The surface this binder covers on the plasmid stabilization system protein of Xenorhabdus innexi is mostly helical, with a short stretch of strand. It combines nonpolar and aromatic side chains with many acidic ones and a pair of arginines.

The target's sequence is: MTMHVIWEDKAISDRLGIFEGLYQHNPRAAEDTDEVFEDKVGLLETNPLLGVANPHSKGRVLKLKSIPFNIYYDEQGRTVRIMRILHQKRQYP

The starting design, a 67-residue minibinder with three helices, is: DEKENSAKKLAVLLEIVIIREARKAKRELSDAQKEKLEKEVEKIAASGKDYNEAKEEILKLVKKALA

A model of the two together, with the target as the first chain:
Amino acid sequence: MTMHVIWEDKAISDRLGIFEGLYQHNPRAAEDTDEVFEDKVGLLETNPLLGVANPHSKGRVLKLKSIPFNIYYDEQGRTVRIMRILHQKRQYP
Amino acid sequence: DEKENSAKKLAVLLEIVIIREARKAKRELSDAQKEKLEKEVEKIAASGKDYNEAKEEILKLVKKALA
């Protein structure tokens, strides 16, 4: 079963801010990092429970190993909603 | 307004898709191809499509340009 992935506006903003911040200094790192986001979100299309459940709020967190970011998402019915992409040192309220 | 800002953000993300696809193909787009794709990005970004729908349309156009 393939889920419908929807990117919330804040998640798009997070993704773009990360890309633009890296691109100024290392265009290849910016491209590689963004490709990881695309690839990992792609895994959620067939494995929506891949991330760990957040015990303090709705949704799940996919903690990335190759880059220091977490993808915050929710899954409901057949939809995966990408809510935020934040650096692992930042707290998500 | 927020709809214009969202369309602008989507357009930037679609440009990143174009860059990634050209890099994977180890090809450079000509200035004419870039200009054409930028116009298509603007149309698609303003169309009300979500990112995945817009991405699939852009990928088809990029692959055709690189063929």

All structures and binding outcomes here are computed predictions, not measurements. Each variant is made from the best design so far and compared with it.

In which direction does Val12Glu, in the binder's first helix, push predicted binding? Upward, and the change is carried forward. Like the valine, the glutamate rests against target Leu16, but it also brings a negative charge near target Glu20, so its own contacts do not explain the gain. Elsewhere, binder Leu13 now meets target Ile12, while binder Arg20 gains contact with target Glu31 and a salt bridge to Glu38. The benefit may come from this adjusted fit.

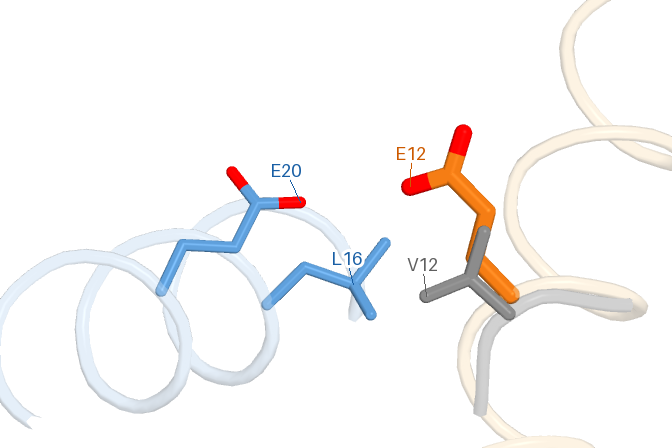
Val12Glu, with the old side chain in gray, the new one in orange, and target Leu16 and Glu20 in blue. Each close-up shows one of several predicted models, with close polar atoms joined by dashes; the discussion ignores those that don't recur across predictions.

Does Arg23Tyr, further along the first helix, weaken or strengthen the binder's modelled grip? It weakens it greatly, so arginine stays. Although close to target Arg28, the arginine forms salt bridges with target Glu31, Asp32 and Glu35. Tyrosine still lies against Glu31 and makes a hydrogen bond to Arg28, but it is neutral. Losing the positive charge beside this acidic cluster is the likely cost.

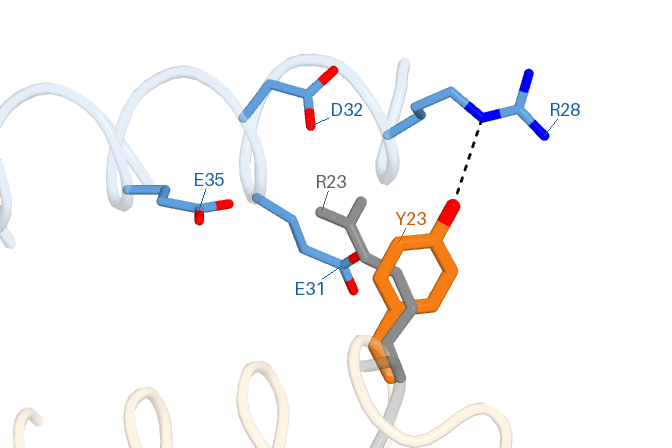
Arg23Tyr with target Arg28, Glu31, Asp32 and Glu35.

Is Ser6Pro, early in the first helix, a gain, a loss or a wash? A predicted wash, and it is not kept. The serine's hydrogen bond to target Asp9 disappears, and proline finds no lasting partner, while binder Arg20 gains packing against target Glu38. That hydrogen bond appears dispensable.

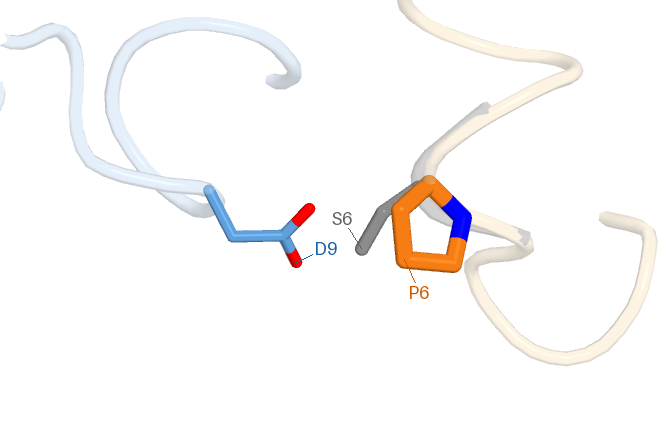
Ser6Pro with target Asp9.

Which way does Asn52Phe, in the third helix, move computed binding? Sharply downward, so asparagine remains. Its amide hydrogen-bonds to the backbone of target Val5, in the strand. Phenylalanine cannot make that bond and only grazes target Val5 and Glu45, and binder Arg20 loses its salt bridge to target Glu38. A small polar group seems to suit this spot better than a bulky ring.

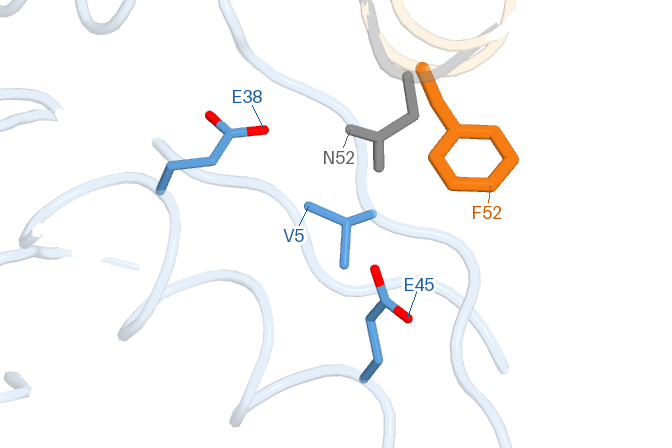
Asn52Phe with target Val5, Glu38 and Glu45.

Does Lys9Leu, in the first helix, loosen or tighten the predicted hold? It tightens it, and this variant becomes the best design so far. Lysine makes a salt bridge with target Asp9, hydrogen-bonds to Ser13 and touches Leu16. Leucine simply sits against Asp9 and Ser13, and binder Arg23 also loses its bridge to target Glu35. Polar bonds are given up, yet the design improves, perhaps because leucine covers this patch without the cost of stripping water from a charged group.

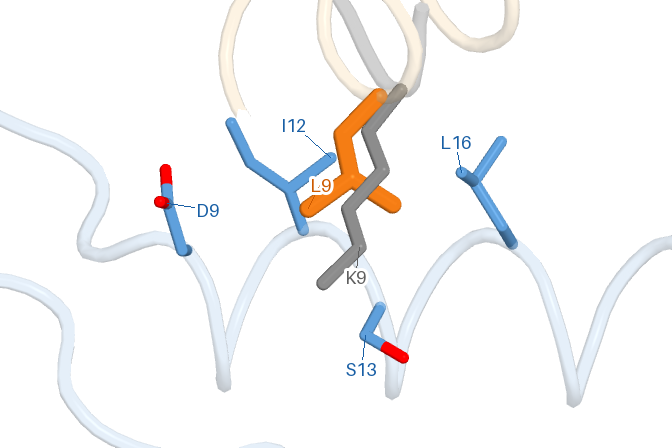
Lys9Leu with target Asp9, Ile12, Ser13 and Leu16.

A quick check on Lys55Thr, in the third helix: gain, loss or wash? A large predicted loss, and lysine is retained. Lysine forms a salt bridge with target Glu38, whereas the threonine variant cannot be placed reliably on the target. Its contacts are therefore unknown, but a short, neutral side chain presumably cannot replace that charge pair.

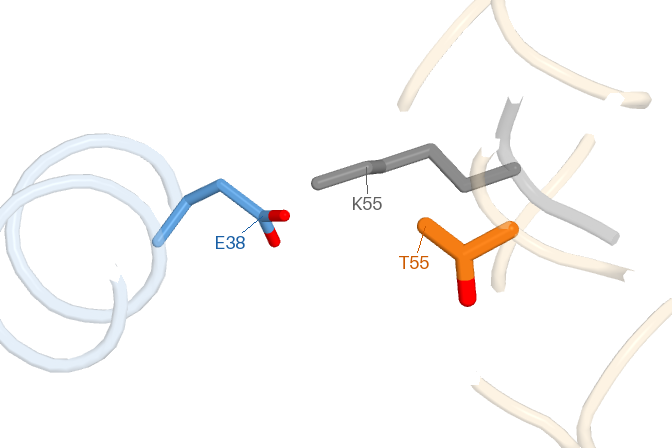
Lys55Thr laid onto the earlier design's pose, with target Glu38.

In which direction does Arg23Glu, in the first helix, push expected binding? Downward, and the change is dropped. Glutamate still touches target Glu31, but like charges now face each other, and the salt bridges to Glu31 and Asp32 are gone. Binder Ile19 also loses contact with target Glu31, and binder Arg20 its bridge to target Glu38. Both replacements at position 23 suggest a need for positive charge, though the contacts do not explain why tyrosine costs more.

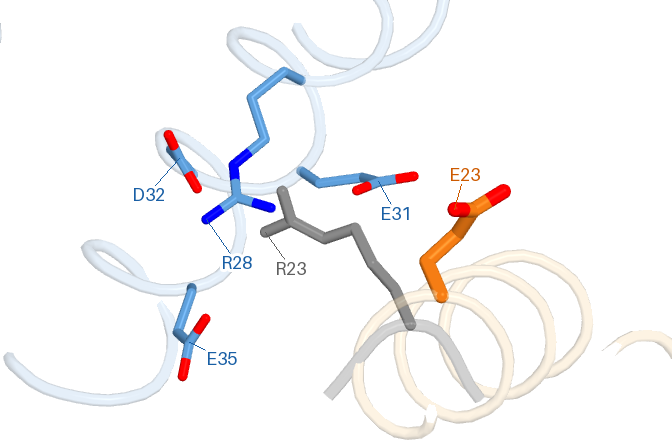
Arg23Glu with target Arg28, Glu31, Asp32 and Glu35.

Would Tyr51Glu, in the third helix, weaken or strengthen the modelled grip? It weakens it severely, so tyrosine stays. The tyrosine lies against target Trp7 and Glu38 and hydrogen-bonds to Arg15 and Glu38. With glutamate, no dependable arrangement of the complex emerges. Removing the ring and placing an acid near Glu38 could both contribute.

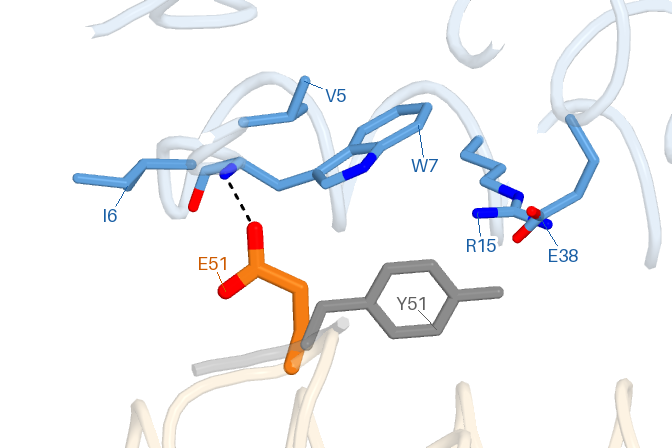
Tyr51Glu with target Val5, Ile6, Trp7, Arg15 and Glu38.

Do Ala7Ile and Ile16Val, together in the first helix, make a gain, a loss or a wash? A computed gain, and both are carried forward. Position 7 has no persistent contact with the target before or after. At binder position 16, isoleucine touches target Leu16 and Phe19, while the smaller valine keeps only Phe19. These contacts do not account for the improvement, and neither change can be credited alone.

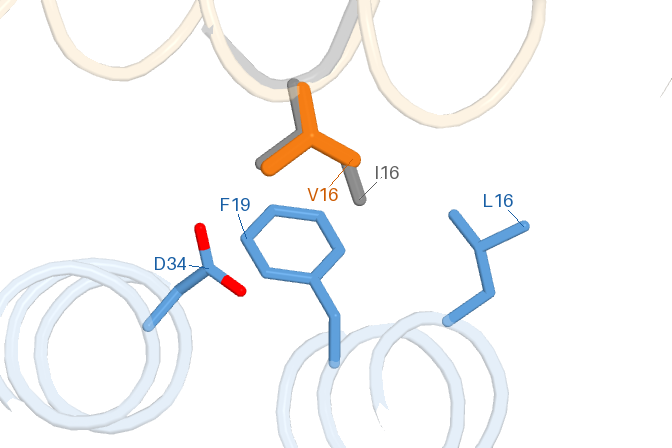
Ile16Val with target Leu16, Phe19 and Asp34.

Where does Glu35Gly, in the binder's second helix, push predicted binding? Nowhere much, and it is set aside. Neither residue engages the target. Glycine often destabilizes helices, but no clear penalty appears here.

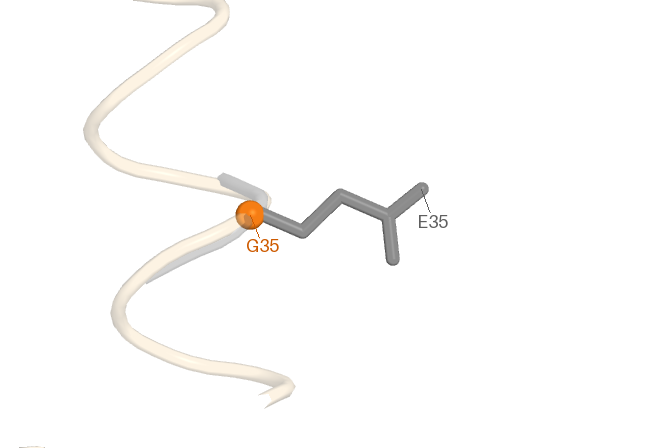
Binder Glu35Gly, with no target residue close enough to draw.

Does Arg27Lys, in a binder loop, weaken or strengthen the expected grip? Neither, it is essentially unchanged, and arginine stays. One positive side chain replaces another, and neither has a regular partner on the target.

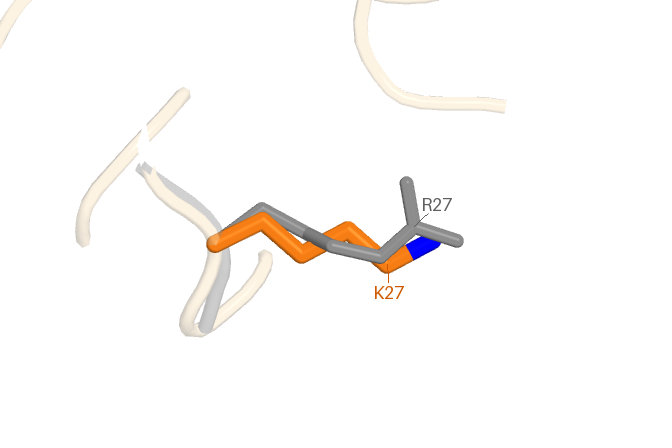
Arg27Lys, with no target residue within drawing distance.

What of Lys55Asn, in the third helix: gain, loss or wash? A heavy predicted loss, and it is discarded. The lysine both lies against target Glu38 and pairs with its charge, while the asparagine variant has no trustworthy placement. Two shorter, neutral polar residues now fare badly here, suggesting that lysine's charge, its reach or both are needed.

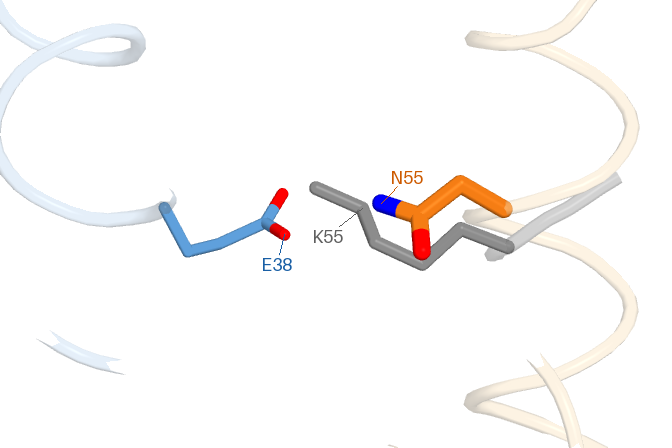
Lys55Asn laid onto the earlier design's pose, with target Glu38.

Which way does Lys63Arg, late in the third helix, shift computed binding? It stays about level, and the change is not adopted. The charge is conserved, and neither side chain keeps in touch with the target.

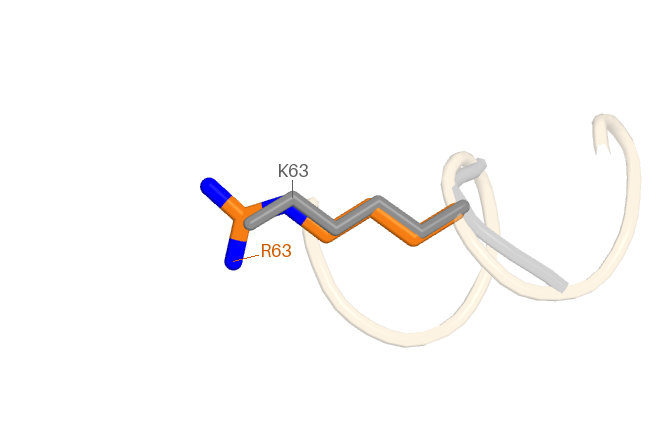
Lys63Arg, with no target residue near enough to show.

Do Glu40Asp and Glu42His, both in the second helix, loosen or tighten the modelled hold? Neither to any real extent, so both glutamates remain. One change shortens an acid and the other removes a negative charge, but both positions stay out of the interface.

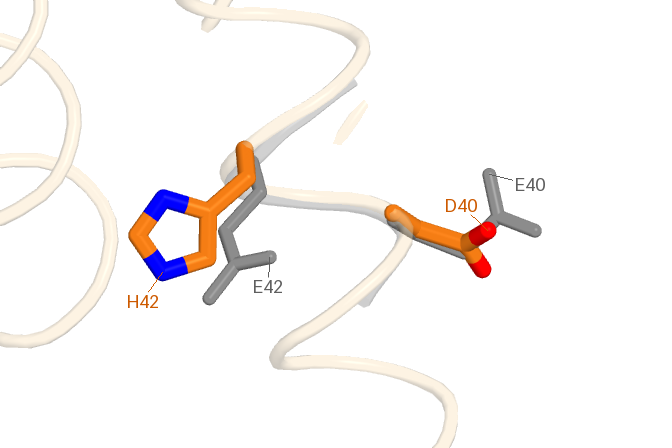
Glu40Asp and Glu42His, with no target residue close enough to draw.

Is Ala25Ser, late in the first helix, a gain, a loss or a wash? A wash in the prediction, and alanine is kept. Alanine makes no sustained contact with the target, and serine's added hydroxyl creates none.

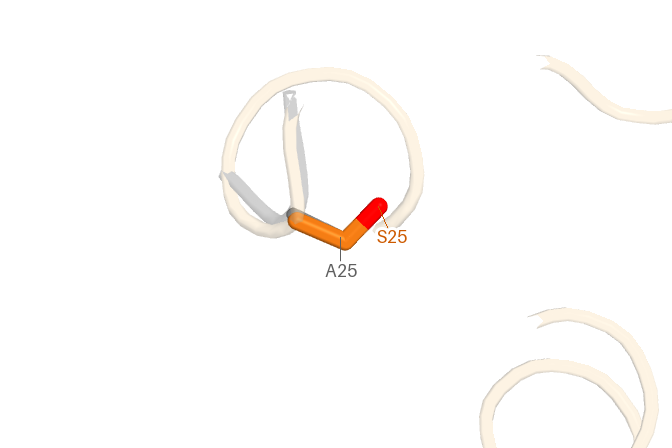
Ala25Ser, with no target residue in drawing range.

In which direction does Glu53Ala, in the third helix, push expected binding? It stays roughly put, and the design is left as it is. Despite lying between binder Tyr51 and Lys55 in sequence, neither residue at position 53 engages the target. Neighbors along a helix point in different directions, which probably explains the tolerance.

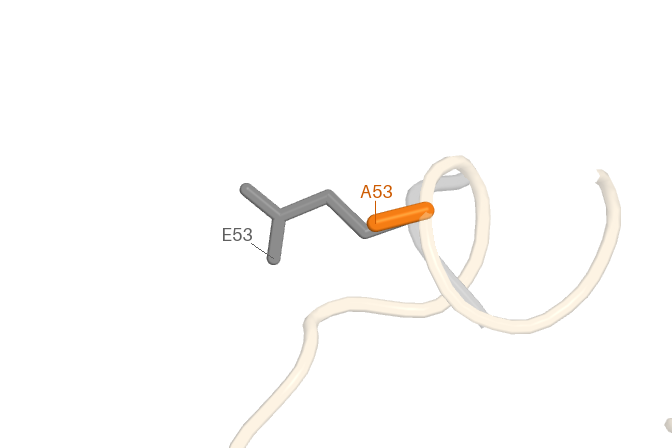
Glu53Ala, with no target residue near enough to show.

Do Ile19Met, in the first helix, and Asp50Asn, in a loop, weaken or strengthen the predicted grip? It is much the same, and the pair is not kept. Methionine preserves the isoleucine's contacts with target Phe19 and Glu31 and also reaches Tyr23. Asparagine stays against target Ile6 but lacks the aspartate's hydrogen bond to His4. The effects may cancel, or each may be negligible.

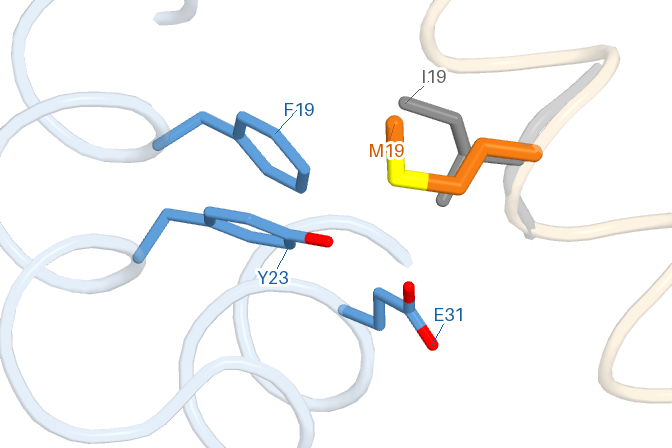
Ile19Met with target Phe19, Tyr23 and Glu31.

A quick check on Lys3Arg with Ile18Val, both in the first helix: gain, loss or wash? A computed wash, and neither is adopted. Both changes preserve the side chain's character, and neither position has a lasting target contact before or after.

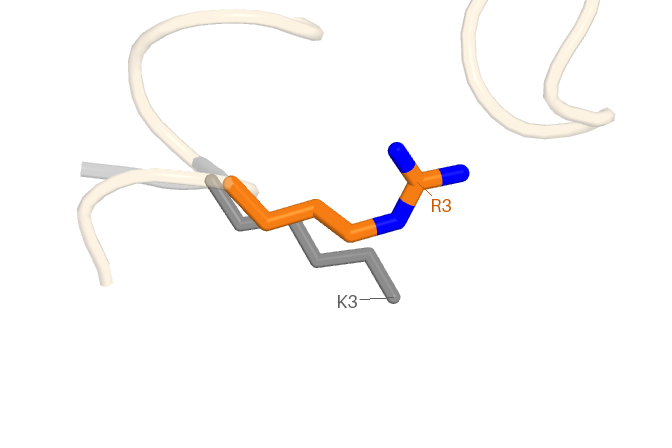
Lys3Arg, with no target residue close enough to draw.

The best design overall carries Ala7Ile, Lys9Leu, Val12Glu and Ile16Val. It is predicted to bind far better than the starting design, and its interface is modelled with confidence.

Its sequence is: DEKENSIKLLAELLEVVIIREARKAKRELSDAQKEKLEKEVEKIAASGKDYNEAKEEILKLVKKALA

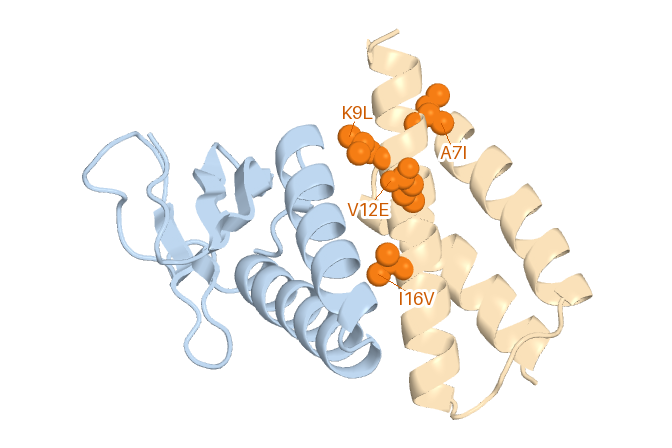
The whole final complex, with the target in pale blue, the binder in pale orange and the side chains that differ from the start as orange spheres.

Against this target, the predictions favor long, positive side chains facing the acidic stretch from Glu31 to Glu38. Binder Arg23, paired with target Glu31 and Asp32, and binder Lys55, paired with target Glu38, have the clearest support. Binder Arg20 and Lys24 also form salt bridges there, though no variant tests them. Near the strand, the predictions favor a hydrogen-bonding aromatic, binder Tyr51, against target Trp7. They also prefer a small polar residue at binder position 52, although its backbone bond is not among the final contacts.

Along the target helix from Asp9 to Phe19, the favored surface is largely nonpolar: binder Leu9, Leu13, Val16 and Ile19, joined by Glu12 against target Leu16. The changes to avoid are a neutral or acidic residue at binder position 23, a short neutral one at 55, an acid at 51 and a bulky ring at 52. Variants confined to positions outside the interface leave predicted binding about where it is.